Substitutions in a minibinder against a PqqD family protein

The target was a PqqD family protein from Micromonosporaceae, or possibly one domain of it: MTGAAEPVYRVAPAGTAWRRAGDEIVVLDTTSSVYFGLDRSGALLWTRLVDGATSTELVAALTADTPVPAERAVADVRRFLDALLHHGLIQST

The starting design was a 63-residue minibinder: SINMYMIIYDPKENKVKIKNITKDKYSEAEDVEVKGDYLYFKWKGKKYAIFKDKEIGLYFSIQ

Predicted complex (target, then binder):
Amino acid sequence: MTGAAEPVYRVAPAGTAWRRAGDEIVVLDTTSSVYFGLDRSGALLWTRLVDGATSTELVAALTADTPVPAERAVADVRRFLDALLHHGLIQST
Amino acid sequence: SINMYMIIYDPKENKVKIKNITKDKYSEAEDVEVKGDYLYFKWKGKKYAIFKDKEIGLYFSIQ
Repeated sequence: MTGAAEPVYRVAPAGTAWRRAGDEIVVLDTTSSVYFGLDRSGALLWTRLVDGATSTELVAALTADTPVPAERAVADVRRFLDALLHHGLIQST
Repeated sequence: SINMYMIIYDPKENKVKIKNITKDKYSEAEDVEVKGDYLYFKWKGKKYAIFKDKEIGLYFSIQ
């Protein structure tokens, strides 16, 4: 019944810099010199990812901030995590 | 929804393209200018400035 723990996702410790601008965040991949922008919802989740978070925790944070149907929040978080992973901005442990 | 953007500067054409990664959509910024160490552009009615030549992007102005 107790299966494997959910992956914990965390901002990549090397090669990633970021700075808040209002309710948005700008992220720089210092290896490639590529800039990324995160809107208000992305910035909210990013601040959790700085400290480490599971997908379930991110969904809870998103729905607490923005009242959307649960299945939509799950899909949005998954797509966001996939994008961050694809671009090497976060890692899982 | 969550929007994540990639900011792409083409120095050859002096253009800034914005890719919405989570929705796989592209748009182009306006008023692109490189001045000193900064790249300036306007996008969706807001003005941005990012530091061109440093590994750590310092300034992202949302005006």

The site combined target strands, including the V34 to L38 stretch, with a helical face carrying S41, D76, F80 and H87. The binder's first strand paired with target Y35 and G37 through backbone hydrogen bonds, while binder N3 bonded to target D39. Binder I2, I21 and T22 lay against the helices, and binder K46, F60 and I62 reached the target's A21 to V26 region.

All structures and binding effects described here were computed, not measured. Each round altered the parent sequence, meaning the best design up to that point. Substituted positions are always the binder's, and the residues they touch are the target's.

Round 1. I to N at position 62 replaced a loop residue that rested on target A21 and E24. The predicted binding outlook was neutral. N62 found no steady partner and binder F60 left target V26, while binder K46 gained a salt bridge to target D23. The gain may have offset the losses, or this contact mattered little.

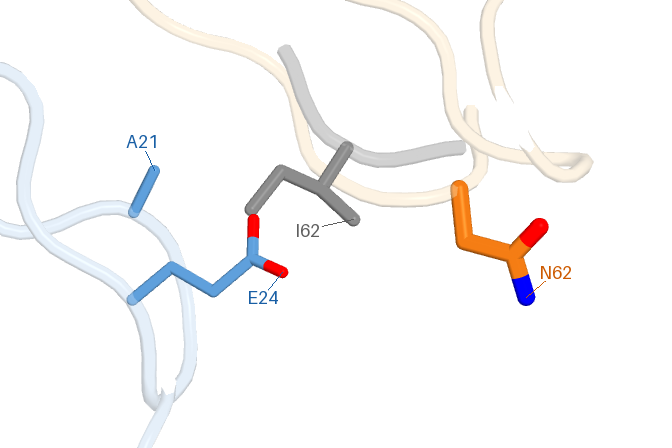
I to N at position 62 near target A21 and E24, with the old side chain gray, the new one orange and target residues blue. Dashes in these pictures mark polar contacts in a single prediction; some don't hold up in repeat predictions, and the text doesn't count them.

Round 2. This round combined Y to F at position 5, M to L at 6, L to F at 58 and I to Y at 62. The old residues touched G37, V34 and F36, R19, and A21 and E24, respectively. Compared with the parent sequence, the set was predicted to reduce affinity. F5 and L6 kept their contacts, Y62 traded E24 for G22, and F58 spread across A17, W18, R19, V26, L28 and Y35. Binder T22 lost target R79. The broader packing brought no net gain, and no single cause could be assigned.

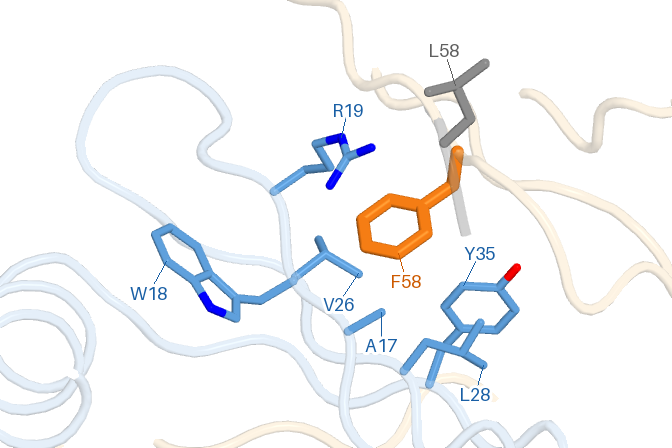
L to F at position 58, with target A17, W18, R19, V26, L28 and Y35.

Round 3. I to W at position 50 enlarged a strand residue lying against target Y35. Introducing it lowered the predicted affinity. W50 still met Y35, but binder I7, F60 and I62 lost their packing on target Y35, V26 and A21, respectively. The bulky indole probably crowded its neighbors.

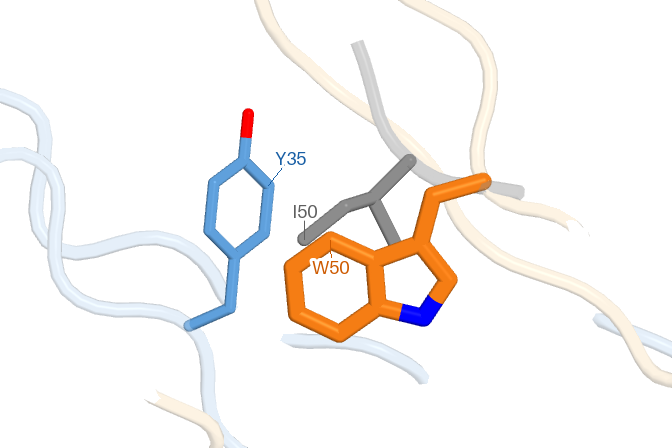
I to W at position 50, beside target Y35.

Round 4. The substitutions were I to L at position 2, I to A at 21, T to I at 22 and Y to F at 48. I2 had contacted S41, D76 and F80, I21 had covered F36 and H87, T22 had met R79, and Y48 had grazed E24. With these changes, engagement was expected to be impaired. L2 added L45, I22 added F80 and F48 still grazed E24, but A21 only brushed A83 and H87. Uncovering the F36 ring was a plausible cost, though it was not tested separately.

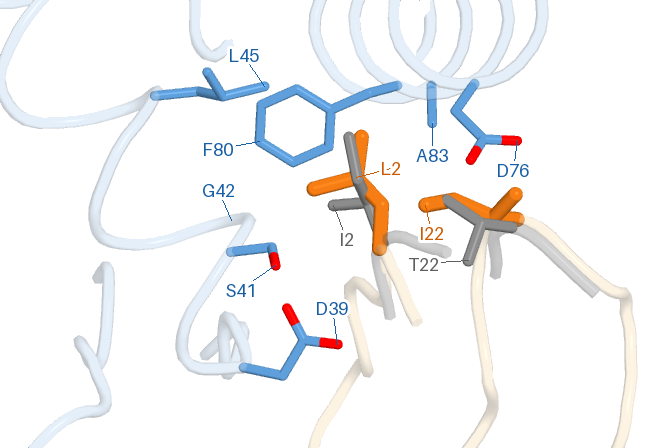
I to L at position 2 and T to I at 22, with target D39, S41, G42, L45, D76, F80 and A83.

Round 5. K to G at position 54 removed a loop side chain that only skimmed target L28. The prediction was an improvement, and this design became the parent sequence. G54 lay lightly against L28, S33 and Y35. With so little new contact, the benefit may have come from glycine's small size and backbone freedom letting the loop settle.

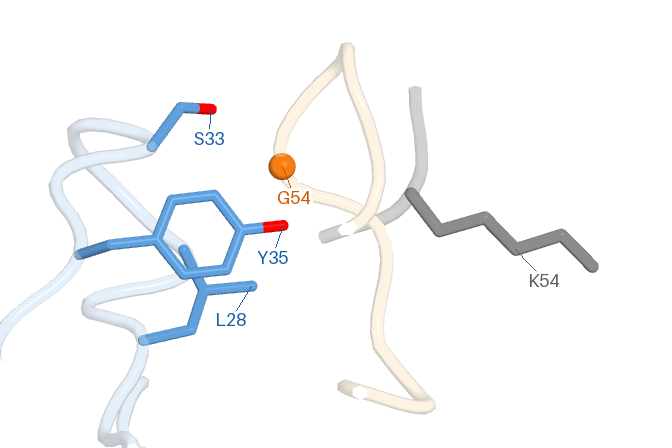
K to G at position 54 near target L28, S33 and Y35, with the old binder overlaid on the new pose.

Round 6. I to Q at position 2 was paired with I to F at 7. In the parent sequence, I2 nestled among S41, L62, D76, V77 and F80, and I7 packed and backbone-bonded with Y35. The pair seemed to hurt predicted binding badly. The complex could not be modelled reliably, so new contacts were unknown. A polar amide in a largely hydrophobic pocket, or a ring crowding Y35, could have been responsible.

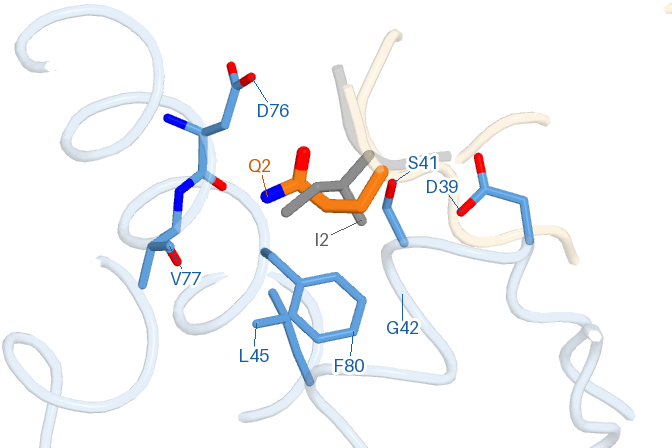
I to Q at position 2, with target D39, S41, G42, L45, D76, V77 and F80.

Round 7. E to Y at position 55 changed a loop residue in slight contact with target L28 and Y35. The computed outlook was strongly negative. Y55 grazed L28 and T30, while binder I56 and Y59 picked up target R19 and A21. These shifts suggested a rearranged loop but did not explain so large a loss.

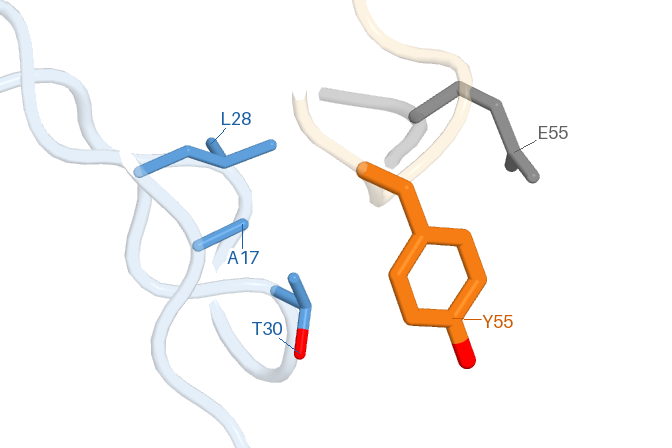
E to Y at position 55 near target A17, L28 and T30, with the old binder overlaid on the new pose.

Round 8. This round made M to I at position 4, I to T at 21, L to F at 58 and F to Y at 60. M4 had lain against F36, L38, A83 and L84, I21 against F36 and H87, and F60 against A21 and V26, while L58 had brushed R19. The set was predicted to reduce affinity sharply. I4 traded A83 for F80, T21 and Y60 kept only faint contacts, and F58 had no steady partner. Binder F51 also lost its hydrogen bond to target Y35. Weaker hydrophobic cover at 21 and 60 may have contributed.

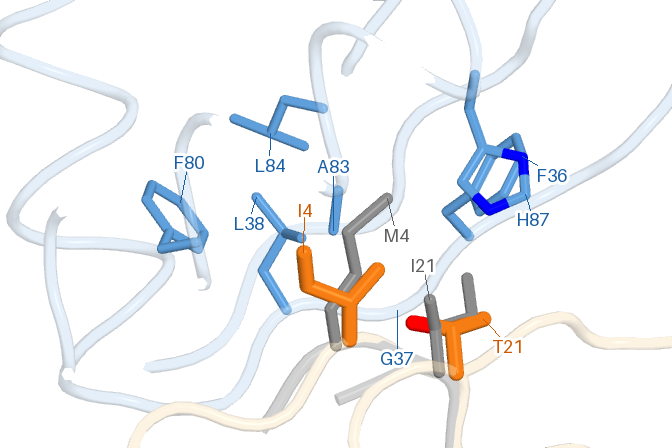
M to I at position 4 and I to T at 21, with target F36, G37, L38, F80, A83, L84 and H87.

Round 9. M to G at position 6 came with F to H at 51. M6 had covered V34 and F36, and F51 had made a backbone hydrogen bond to Y35. Introducing both greatly lowered the modelled affinity. H51 kept the bond, but G6 made only glancing contact with Y35 and F36. Glycine was the likelier culprit, since it removes packing and tends to destabilize strands.

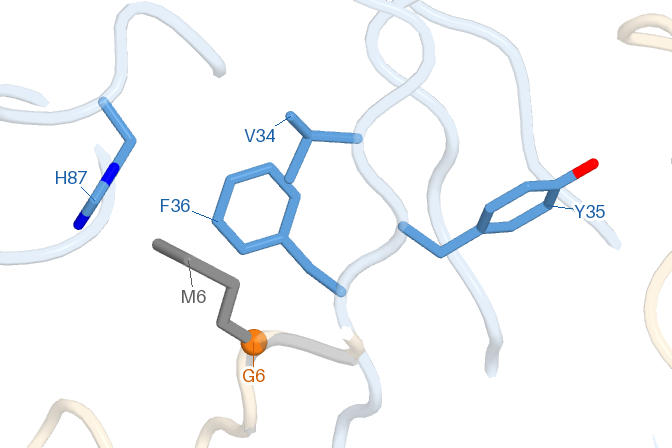
M to G at position 6, with target V34, Y35, F36 and H87.

Round 10. E to V at position 55 again replaced the glutamate that skimmed target L28 and Y35. Engagement was expected to suffer. V55 made the same light contacts, leaving the loss unexplained. As with tyrosine, a less polar side chain may have suited this loop poorly.

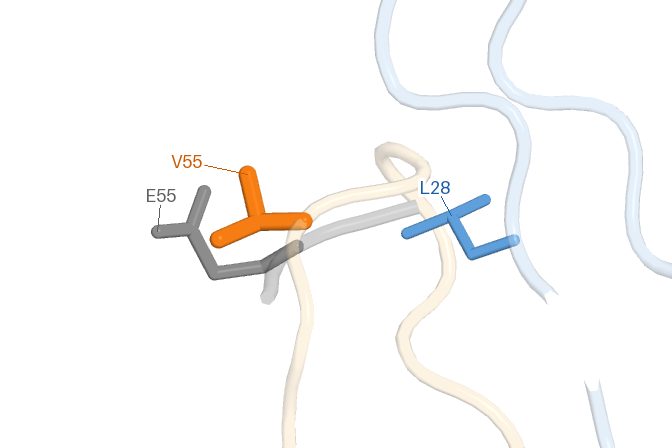
E to V at position 55, beside target L28.

Round 11. F to E at position 51, the residue bonded to Y35, was combined with E to V at 55, near L28 and Y35. The prediction was a regression from the parent sequence. E51 kept the backbone bond, and V55 brushed only L28. Valine had already been unfavorable alone, so E51 could not be blamed.

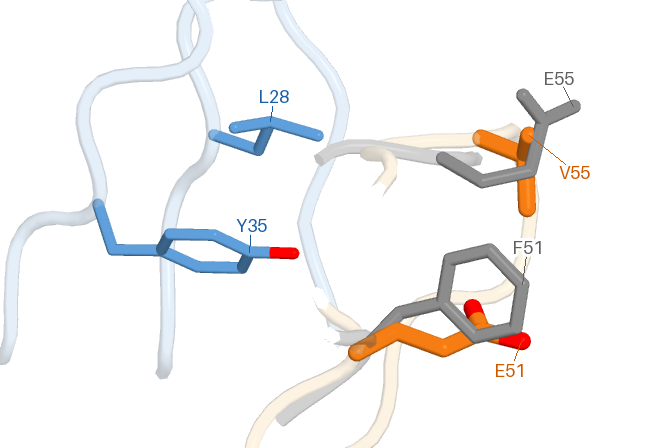
F to E at position 51 and E to V at 55, with target L28 and Y35.

Round 12. The substitutions were Y to N at position 5, M to E at 6, F to L at 51 and I to V at 62. Y5 had paired with and packed against G37, M6 had covered V34 and F36, F51 had bonded to Y35, and I62 had no steady partner. Together they seemed to hurt predicted binding. The backbone bonds survived and V62 remained free, but N5 lost its packing. E6 put a carboxylate against hydrophobic V34 and F36, a plausible penalty.

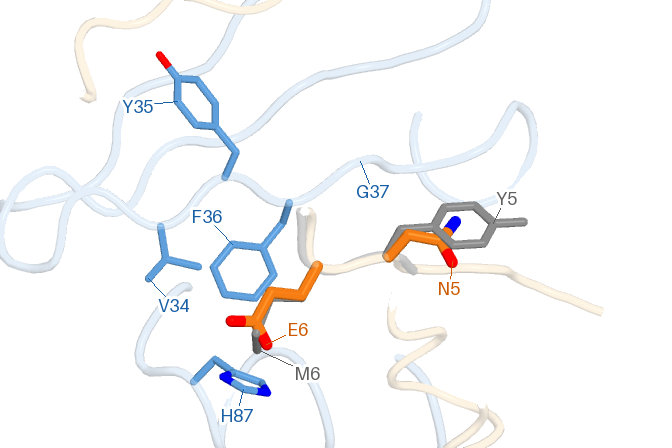
M to E at position 6 and Y to N at 5, with target V34, Y35, F36, G37 and H87.

Round 13. I to L at position 50 reshaped the side chain resting on target Y35. The predicted outlook was neutral, and the parent sequence stayed. L50 packed on the same ring, presumably fitting where tryptophan had been too large.

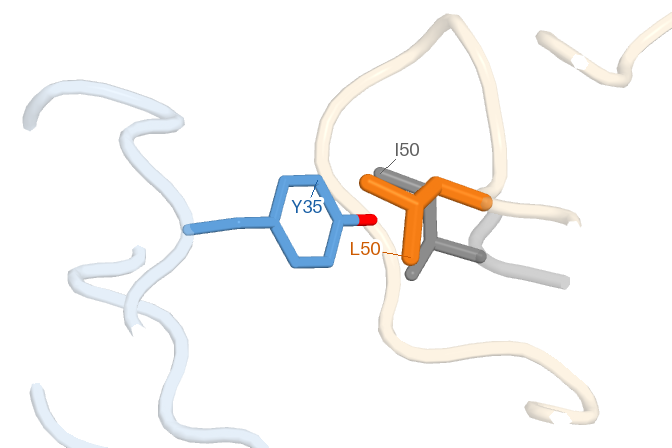
I to L at position 50, beside target Y35.

Round 14. This round made I to S at position 7, K to R at 46, E to Q at 55 and Y to H at 59. I7 had packed and paired with Y35, K46 had formed a salt bridge with E24, E55 had skimmed L28 and Y35, and Y59 had brushed R19. The set was predicted to reduce affinity severely. S7 lost the backbone bond and most of the packing, R46 switched to D23, Q55 lost steady contact, and H59 grazed V26 and Y35. Frayed strand pairing was a likely cause, though losing E55 may also have counted.

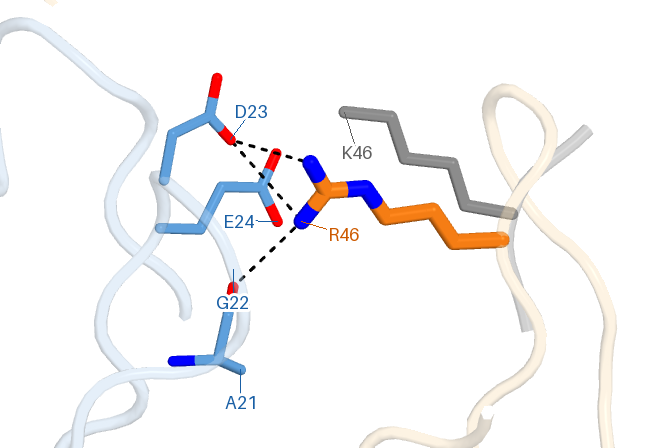
K to R at position 46, with target A21, G22, D23 and E24.

Round 15. M to A at position 4 came with F to N at 51, I to Q at 56 and L to P at 58. M4 had contacted F36, L38, A83 and L84, F51 had bonded to Y35, I56 had rested on T30, and L58 had brushed R19. Introducing them raised the predicted affinity, and all were carried forward. A4 packed on F80, N51 kept the bond, Q56 added A17, and P58 had no steady partner. Binder I21 and T22 gained target A83 and F80, while binder Y5 lost its packing on target G37. Alanine may have allowed a closer approach to the helix, and proline may have stiffened the loop, but neither was tested alone.

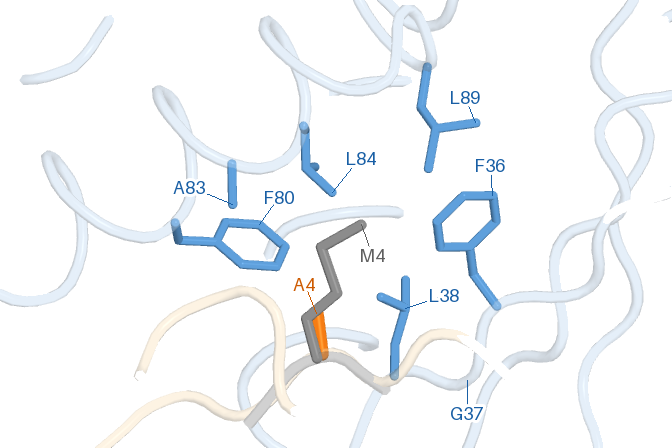
M to A at position 4, with target F36, G37, L38, F80, A83, L84 and L89.

Round 16. G to E at position 54 put a side chain back beside target L28, S33 and Y35. Engagement was expected to be impaired. E54 packed and hydrogen-bonded with S33, and binder P58 and F60 gained target L28 and V26. However, binder K46 lost its salt bridge to target E24, and binder Y59 left V26. Like lysine, glutamate may have denied the loop a shape open to glycine.

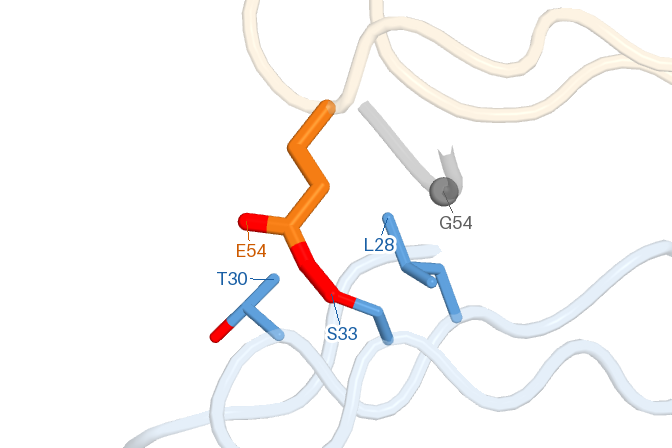
G to E at position 54 near target L28, T30 and S33, with the old binder overlaid on the new pose.

Round 17. W to F at position 43, a strand residue without steady target contact, was paired with I to L at 50, against Y35. The prediction was an improvement, and both were kept. F43 stayed off the interface, L50 retained Y35, and binder K46 gained a salt bridge to target D23. Leucine alone had been neutral in an earlier parent sequence, which hinted at an indirect effect of F43 or of the combination.

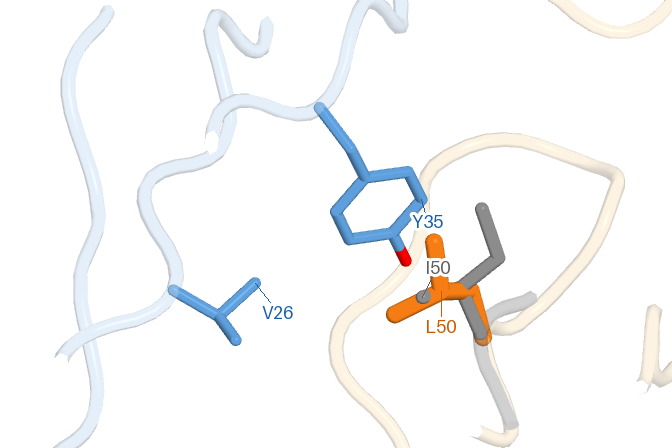
I to L at position 50, with target V26 and Y35.

The best design combined the substitutions of rounds 5, 15 and 17. It had a confidently modelled interface and was predicted to bind far better than the start: SINAYMIIYDPKENKVKIKNITKDKYSEAEDVEVKGDYLYFKFKGKKYALNKDGEQGPYFSIQ

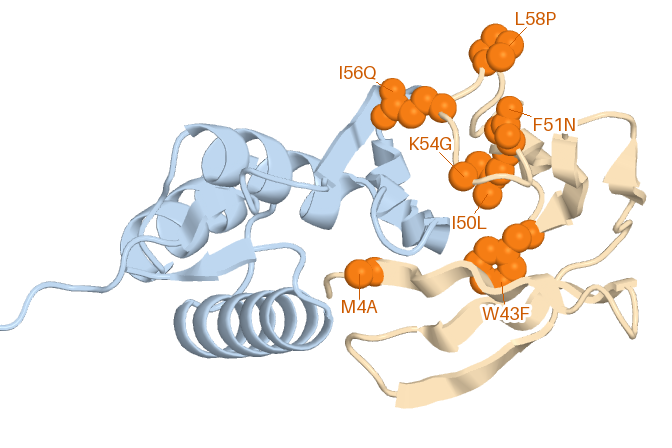
The final complex, with the target pale blue, the binder pale orange and side chains that differ from the start as orange spheres.

The predictions favored a binder that kept its backbone bonds to target Y35, G37 and D39, made through binder positions 7, 5 and 3, and flanked them with hydrophobic side chains. These were I2 against target F80, M6 and I21 over target F36 and H87, I7 and either isoleucine or leucine at 50 against target Y35, and F60 on target A21 and V26. Binder K46 complemented the acidic target pair D23 and E24. Position 51 bonded through its backbone with varied side chains, and position 62 appeared dispensable.

The single substitutions favored glycine at 54, glutamate over valine or tyrosine at 55, and avoiding tryptophan at 50. Combined substitutions argued, less firmly, for alanine at 4 and against polar or very small residues at 2, 6, 7 and 21. Added contacts alone did not reliably improve predicted binding, and the favored changes mostly made side chains smaller.